User: The target is the DNA repair protein MmcB-related protein from Pseudomonadota.

Target sequence: MDVIIELAPSRPETTLAVTRGAARLLVDLGYAPLAEVTLPNGRRADLMALGPKGDVLIVEVKSGLEDFRVDRKWGDYAPFCDAFYFAVAPSFPDGILPEDPGLLVADGFGGAVVREAPLTPLAPARRKALTLAFGRLAAWRAAGVNAERLSL

Starting minibinder: SRREAIRALLREIENAKNLREIREILRRFAASHPLDPEVTHDLLLMIKVVERFLKHHGGNGSRALRSLKRFIRNAIESLIREQ

The two are predicted to dock like this:
Amino acid sequence: MDVIIELAPSRPETTLAVTRGAARLLVDLGYAPLAEVTLPNGRRADLMALGPKGDVLIVEVKSGLEDFRVDRKWGDYAPFCDAFYFAVAPSFPDGILPEDPGLLVADGFGGAVVREAPLTPLAPARRKALTLAFGRLAAWRAAGVNAERLSL
Amino acid sequence: SRREAIRALLREIENAKNLREIREILRRFAASHPLDPEVTHDLLLMIKVVERFLKHHGGNGSRALRSLKRFIRNAIESLIREQ
Repeated sequence: MDVIIELAPSRPETTLAVTRGAARLLVDLGYAPLAEVTLPNGRRADLMALGPKGDVLIVEVKSGLEDFRVDRKWGDYAPFCDAFYFAVAPSFPDGILPEDPGLLVADGFGGAVVREAPLTPLAPARRKALTLAFGRLAAWRAAGVNAERLSL
Repeated sequence: SRREAIRALLREIENAKNLREIREILRRFAASHPLDPEVTHDLLLMIKVVERFLKHHGGNGSRALRSLKRFIRNAIESLIREQ
């Protein structure tokens, strides 16, 4: 008699699954996402995505109630994106997250935009620097380099 | 068959005109079909997502409707593929 998972959810809702579903949603919307990006201020974005017009999104995945205590720190992402989203599993409770940011729902198969994020456009010089750093990080990862940090 | 019922559900979702119709379609399907616990669980999660959209949009918004339909379609299609 092996390990019994009697009625595991058929749709995965783990942090990894939500991240994958959010990334697939971003691709469907025309964005190119990178996971686990360390920003110059030391914060780690769960997803950072570059759009076809140079707009930059950051997505923070929230999977449990202990993540609630970090809502004050989401402002640390603002200097590095035009729009900020939280992404949650379908089962995540209402009323925990701030209402200012955008909101995505996602599982292991995809996602949906629940609330559009307000835009806070990056200054042109910051956009240029972030776009170059994003492209370099993507190229390093594609070359097999284990890199996480944006090089501004 | 179960596959036929799920394909009919997909068509109803695609034809829905608003968020409230999607909720009612999912509720009726859950109430009227013999239930596999896995399918029941997924339907309840889908309904919870629809209710979240209704809370944020009040039933209005063509962009919200399109976004929700895409999510629900993917969720329903995964039920077929997992067989």

All structures and binding effects here are predictions, as none of these binders has been made or assayed.

What does Glu38Arg + Arg52Ala + Arg70Leu do to the binder?

Model: It brings a large predicted loss, so the starting design remains the incumbent. Binder Arg52 hydrogen-bonds to the backbone of target Pro90 and Phe92, forms a salt bridge with Asp94 and rests on Val114. Alanine cannot supply those polar interactions, a plausible cause. However, the variant cannot be placed reliably, and it also replaces binder Glu38, which touches target Ser10, and the peripheral Arg70.

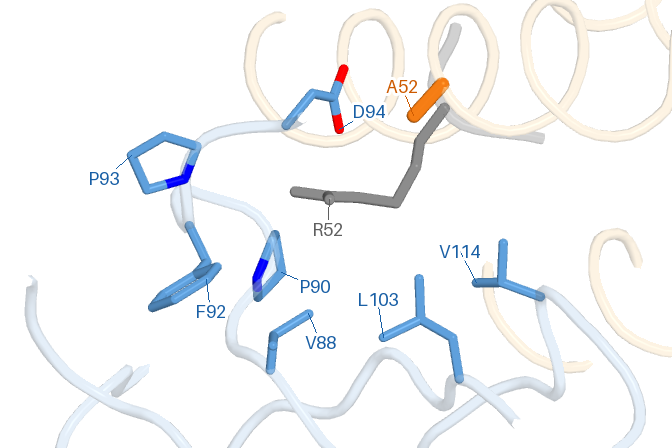
Arg52Ala laid onto the incumbent's pose, with the old side chain gray, the new one orange and target residues, including Pro90, Phe92 and Asp94, blue. Dashes in these pictures mark polar contacts in a single prediction; the description keeps to bonds found in a majority of the models.

User: How about Glu38Leu + Asp42Glu + Leu45Glu?

Model: This scores far below the incumbent. Binder positions 38 and 42 let go of target Ser10 and Arg11, while Glu45 trades leucine's packing on target Pro90 for a hydrogen bond to the Ser91 backbone. A charge may be costly beside the nonpolar proline ring, though its effect is not isolated.

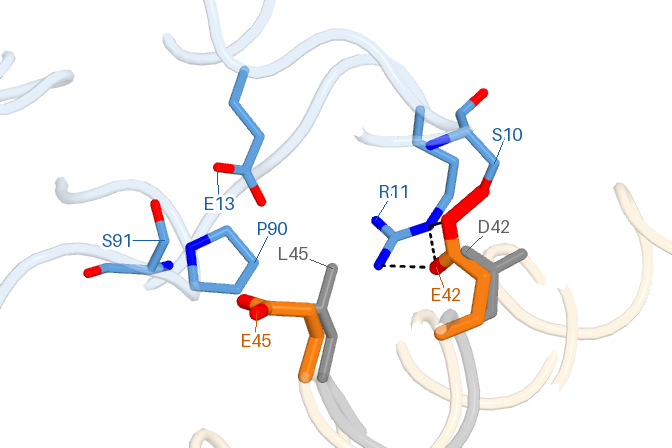
Leu45Glu and Asp42Glu with target Ser10, Arg11, Pro90 and Ser91.

User: And Arg52Gln + Asn74Gln?

Model: The pair is expected to reduce affinity sharply, and no dependable binding mode emerges. Binder Asn74 only grazes target Arg11 and Phe109, so suspicion falls on position 52, where the shorter, neutral glutamine cannot keep the salt bridge to target Asp94.

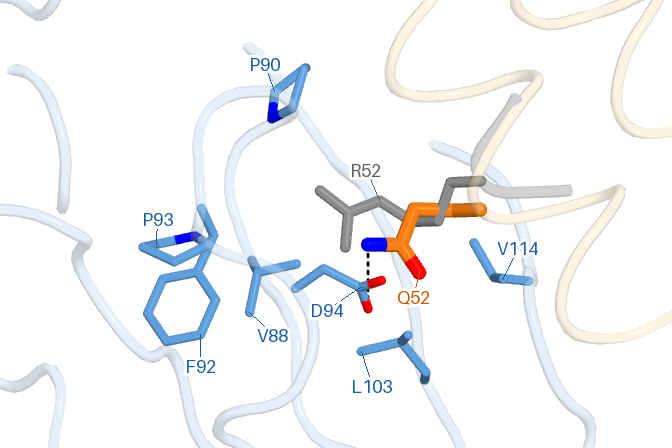
Arg52Gln with target Pro90, Phe92, Asp94 and Val114.

User: What happens with Leu45Ile + Ser67Ile?

Model: It is computed to be highly unfavorable, with the binder's placement uncertain. Isoleucine lacks the hydroxyl with which binder Ser67 can bond to the backbone of target Val113. At binder position 45, branching closer to the main chain may spoil the fit against target Pro90. Either substitution could be responsible.

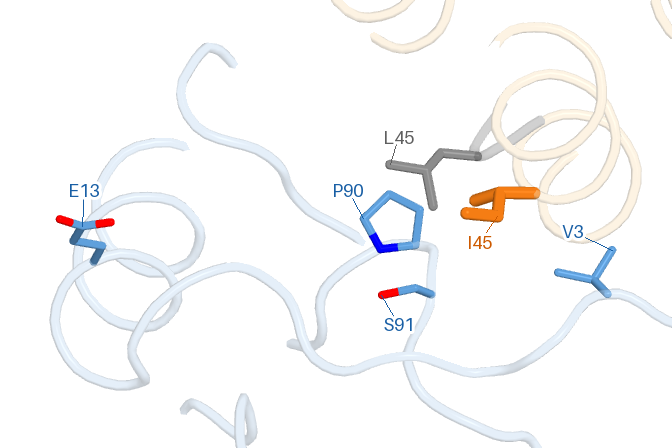
Leu45Ile with target Pro90 and Ser91.

User: What about His56Phe + Arg70Gln + Phe71Asn?

Model: The predicted loss is large, and the modelled complex is unreliable. In the incumbent, binder Phe71 lies across target Asp107, Gly110, Gly111 and Ala112, and binder His56 hydrogen-bonds to target Arg115. A small polar asparagine probably covers that patch poorly, and phenylalanine cannot replace histidine's bond.

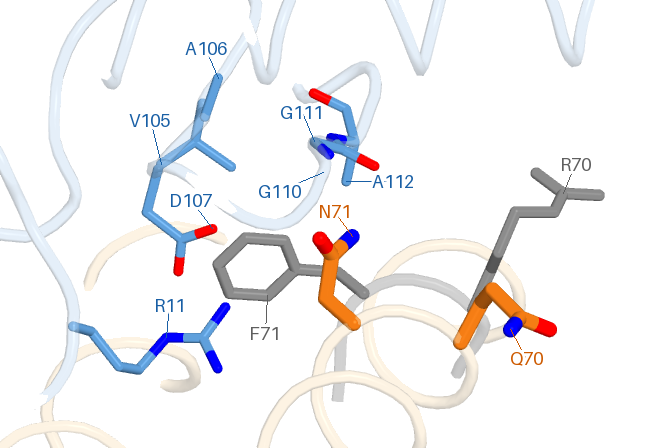
Phe71Asn and Arg70Gln laid onto the incumbent's pose, with target Asp107, Gly110, Gly111 and Ala112.

User: How does Glu82Ile fare?

Model: It scores about level with the incumbent and is not kept. Binder Glu82 just brushes target Phe109, whereas isoleucine settles against target Ile5. Meanwhile, binder Ala75 loses its backbone hydrogen bond to target Arg11, and binder Ser78 leaves target Phe109, so the changes may cancel.

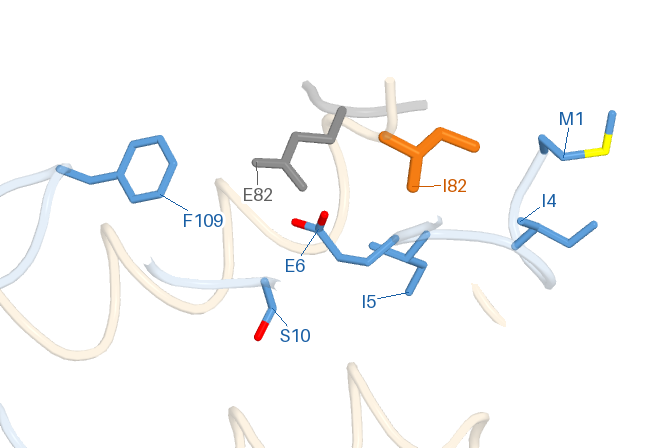
Glu82Ile with target Ile5 and Phe109.

User: What does Asp42Trp + Arg52Met do?

Model: It gives a predicted gain and becomes the incumbent. Binder Met52 gives up arginine's polar bonds and nestles against target Pro90, Val105 and Val114, a nonpolar surface that plausibly suits a flexible hydrophobic chain. Binder Trp42 loses aspartate's contacts with target Ser10 and Arg11 and finds no lasting partner. That points toward methionine, but neither substitution is assessed alone.

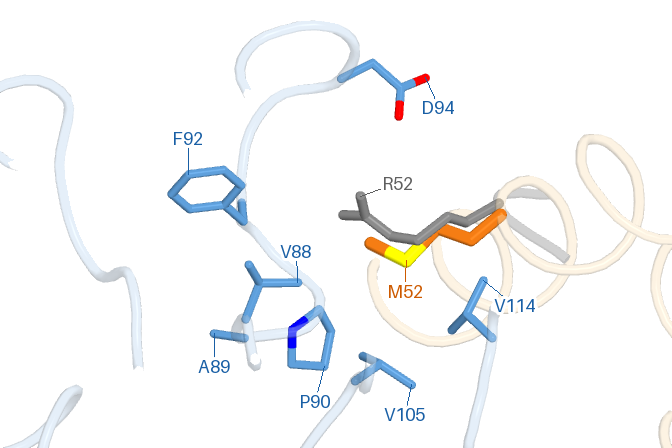
Arg52Met with target Pro90, Asp94, Val105 and Val114.

User: And His56Arg?

Model: That is expected to reduce affinity greatly. Binder His56 lies against target Val114 and Arg115 and hydrogen-bonds to the latter. The new arginine reaches target Asp94 for a salt bridge, but also brings its positive charge close to Arg115. Repulsion and the missing hydrogen bond probably outweigh the new pairing.

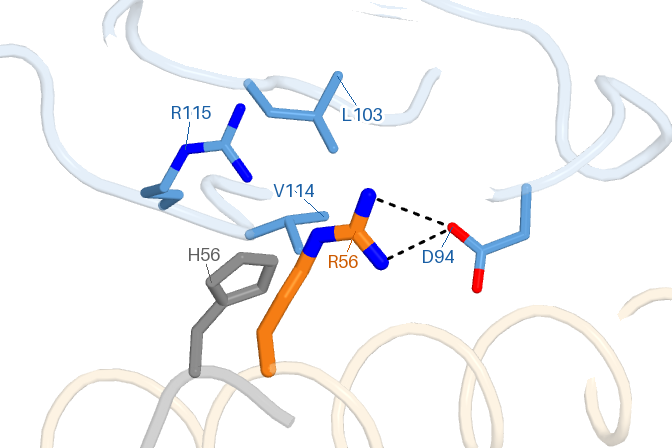
His56Arg with target Asp94, Leu103, Val114 and Arg115.

User: What is the effect of Lys55His?

Model: It scores above the incumbent and is carried forward. Binder Lys55 has a salt bridge to target Glu99, while histidine only skims Asp94 and Glu99, so the local contacts do not explain the gain. The benefit may be indirect, since binder Met52 now also reaches target Val88 and Leu103.

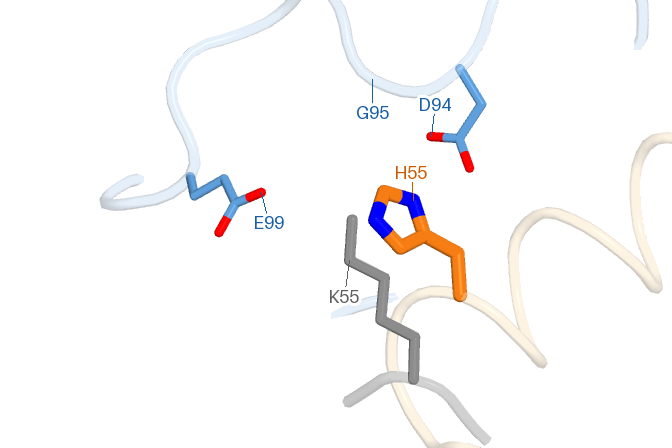
Lys55His with target Asp94, Gly95 and Glu99.

User: How about His55Lys + Phe71Tyr?

Model: This is computed to be unfavorable. Binder Tyr71 adds a hydrogen bond to target Asp107 and binder Lys55 pairs with target Asp94, but binder Met52 loses target Leu103. Undoing the favorable Lys55His could account for the result, leaving tyrosine's own effect unclear.

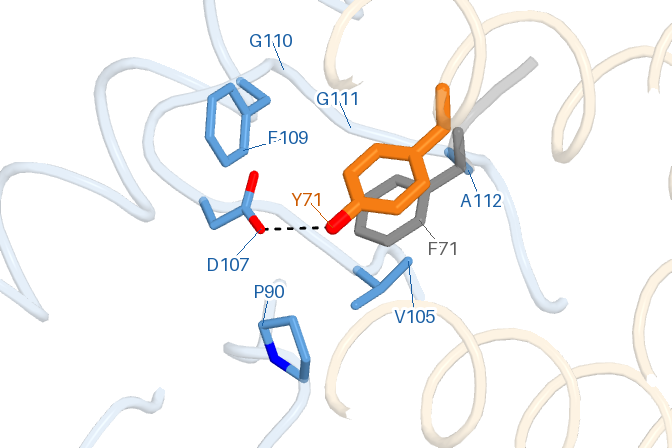
Phe71Tyr with target Asp107, Gly110, Gly111 and Ala112.

User: What comes of Leu45Ile + Phe53Leu + Phe71Val?

Model: A large predicted loss, with no trustworthy arrangement of the complex. Binder Phe53 covers target Ala112, Val113 and Val114, and binder Phe71 covers target Val105, Phe109, Gly111 and Ala112. Smaller aliphatic side chains probably leave gaps over these strands, though Leu45Ile may contribute too.

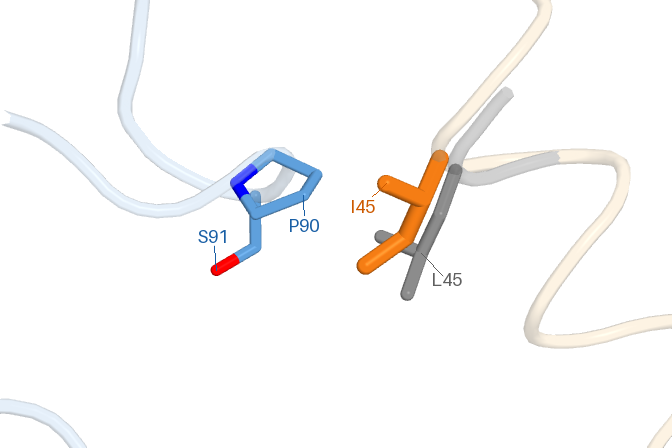
Leu45Ile laid onto the incumbent's pose, with target Pro90 and Ser91.

User: And His55Phe + Arg70Phe + Ser78Asn?

Model: The variant scores below the incumbent. Binder Phe55 lies against target Asp94 and Gly95, probably a poor setting for a nonpolar ring. Binder Phe70 finds no regular partner, and Asn78 keeps serine's contact with target Phe109. Binder Met52, His56 and Phe71 each lose some packing, which may add to the cost.

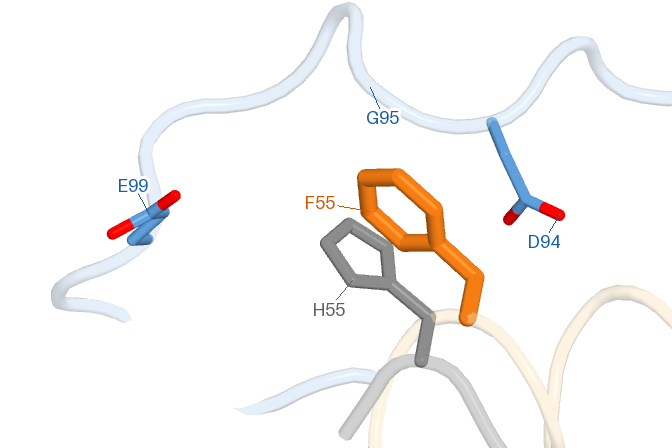
His55Phe with target Asp94, Gly95 and Glu99.

User: How does Lys48Ile + Met52Phe compare?

Model: It is computed to be strongly unfavorable, and where the binder sits becomes unclear. Binder Met52 fits among target Val88, Leu103, Val105 and Val114, where a rigid ring may be too bulky. Replacing binder Lys48, which leans on target Ser91, is another possible cause.

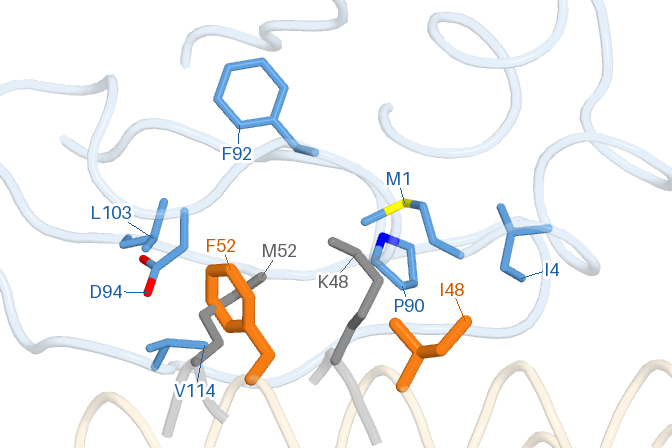
Met52Phe and Lys48Ile with target Pro90, Phe92, Leu103 and Val114.

User: What about Glu51Ala + Ser67Leu + Ser78Thr?

Model: Together they are expected to reduce affinity substantially. Binder Leu67 gains packing on target Val113, but Ala51 and Thr78 make no consistent contact, and binder Met52 parts from target Val88, Leu103 and Val114. The larger residue at position 67 may prop the surfaces apart, although it is not the only change.

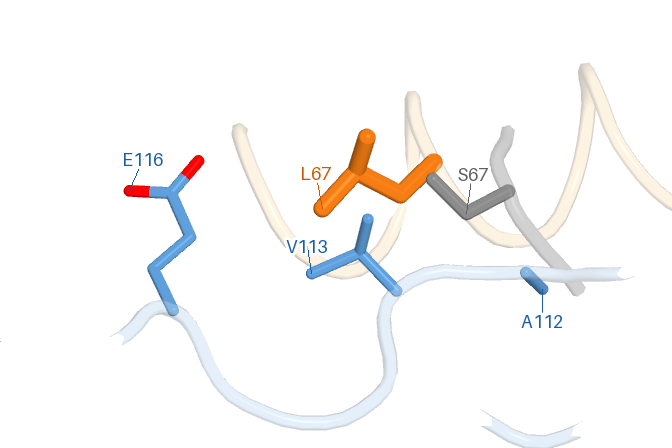
Ser67Leu with target Ala112, Val113 and Glu116.

User: What does Lys48Ile + Val49Met + Phe71Tyr give?

Model: It scores far below the incumbent. Binder Tyr71 hydrogen-bonds to target Asp107, binder Ile48 shifts from target Ser91 to Pro90, and binder Met49 keeps valine's partners, target Pro90 and Val105. Yet binder Leu45 loses target Pro90 and Ser91, suggesting that its new neighbors crowd it off that loop.

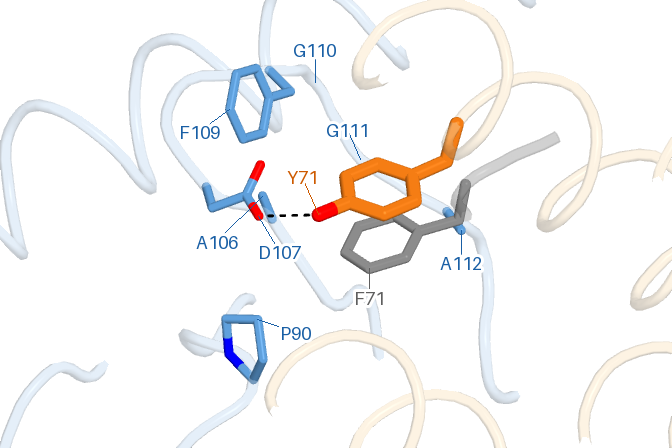
Phe71Tyr with target Asp107, Phe109, Gly110 and Gly111.

User: And Ile6Leu + His56Glu + Phe71Tyr?

Model: This set is expected to enhance affinity, and all three substitutions enter the incumbent. Binder Glu56 replaces histidine's hydrogen bond to target Arg115 with a salt bridge, a charge preference consistent with the His56Arg loss. Binder Tyr71 bonds to target Asp107 while covering Gly110, Gly111 and Ala112. Binder position 6 has no persistent target contact before or after. Because tyrosine also appears in losing variants, glutamate is the likelier contributor, but nothing isolates it.

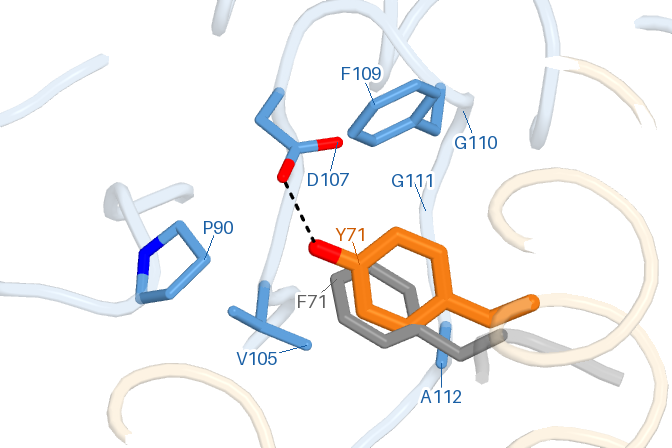
Phe71Tyr with target Val105, Asp107, Gly110 and Ala112.

User: What happens with Arg63Lys?

Model: Predicted affinity is essentially unchanged, so the binder keeps Arg63. Lysine preserves the salt bridge to target Glu116, suggesting that either positive side chain serves.

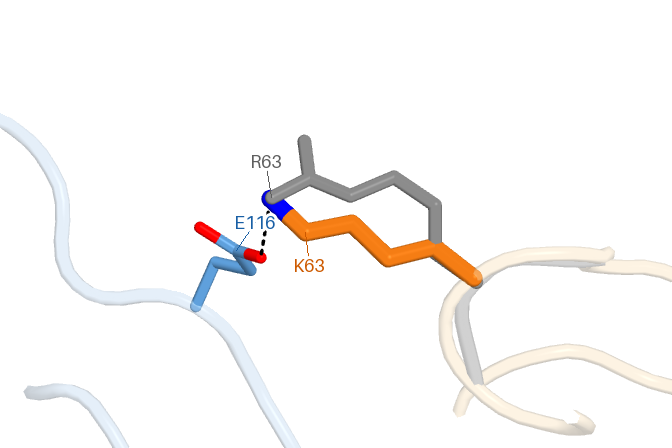
Arg63Lys with target Glu116.

User: How about Phe53Tyr + Leu68Ser?

Model: The result is a large predicted loss, without a well-defined complex. A hydroxyl may fit badly where binder Phe53 meets target Ala112, Val113 and Val114. Binder Leu68 hardly reaches target Ala112, but serine there could weaken the binder's own helical packing.

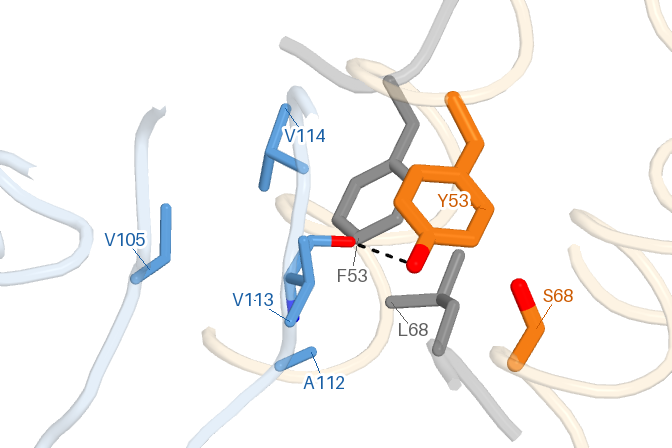
Phe53Tyr and Leu68Ser with target Val105, Ala112, Val113 and Val114.

User: And Leu68Tyr?

Model: It is computed to be very unfavorable. Leucine's faint contact with target Ala112 gives way to no stable one, while binder Met46 and Met52 lose target Pro90 and binder Tyr71 loses target Gly110. Leu68 may therefore help position the binding helices, a role that would also fit the loss in the variant with serine.

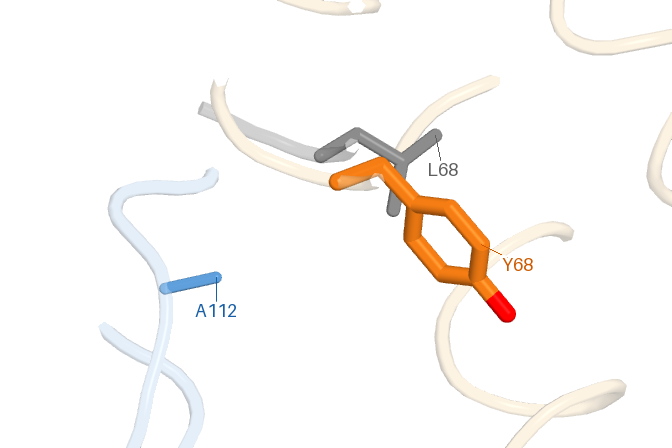
Leu68Tyr with target Ala112.

User: Which design is best overall?

Model: The one carrying Ile6Leu + Asp42Trp + Arg52Met + Lys55His + His56Glu + Phe71Tyr. It scores far above the start, and its interface is predicted with confidence.

Final sequence: SRREALRALLREIENAKNLREIREILRRFAASHPLDPEVTHWLLLMIKVVEMFLHEHGGNGSRALRSLKRYIRNAIESLIREQ

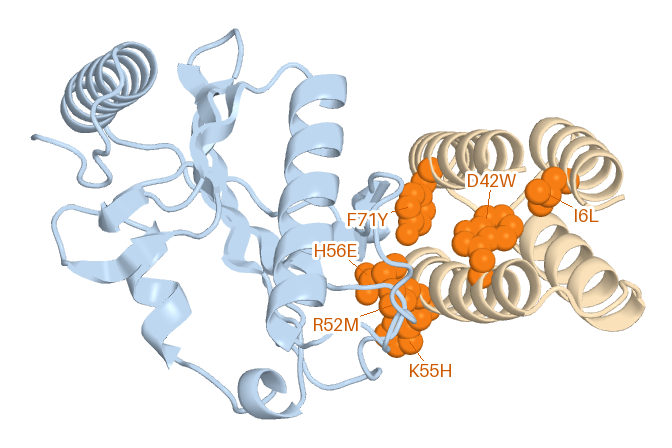
The whole final complex, with the target pale blue, the binder pale orange and side chains that differ from the start as orange spheres.

User: What does this target want from a binder?

Model: The predictions favor a largely hydrophobic face on the binder's third and fourth helices. Binder Leu45, Met46, Val49 and Met52 gather on target Pro90, with the last two also reaching Val105. Aromatic rings suit binder positions 53 and 71: phenylalanine over target Ala112 to Val114, and phenylalanine or tyrosine by Gly111, where tyrosine can bond to Asp107. Binder Trp42, Ala75, Ser78 and Leu79 surround target Phe109.

Around that face, the predictions favor complementary charges: an acid at binder position 56 for target Arg115, and arginine or lysine at 63 for target Glu116. Binder His57 and Ser67 hydrogen-bond to the target backbone at Val114 and Val113, respectively. A salt bridge is no guarantee of a gain, since histidine scores above lysine at binder position 55.

The clearest things to avoid in the binder are arginine at 56 and tyrosine in place of Leu68, each a large predicted loss alone. Combined substitutions argue more tentatively against shrinking the rings at 53 and 71, enlarging Ser67, placing glutamate or isoleucine at 45, or placing alanine, glutamine or phenylalanine at 52.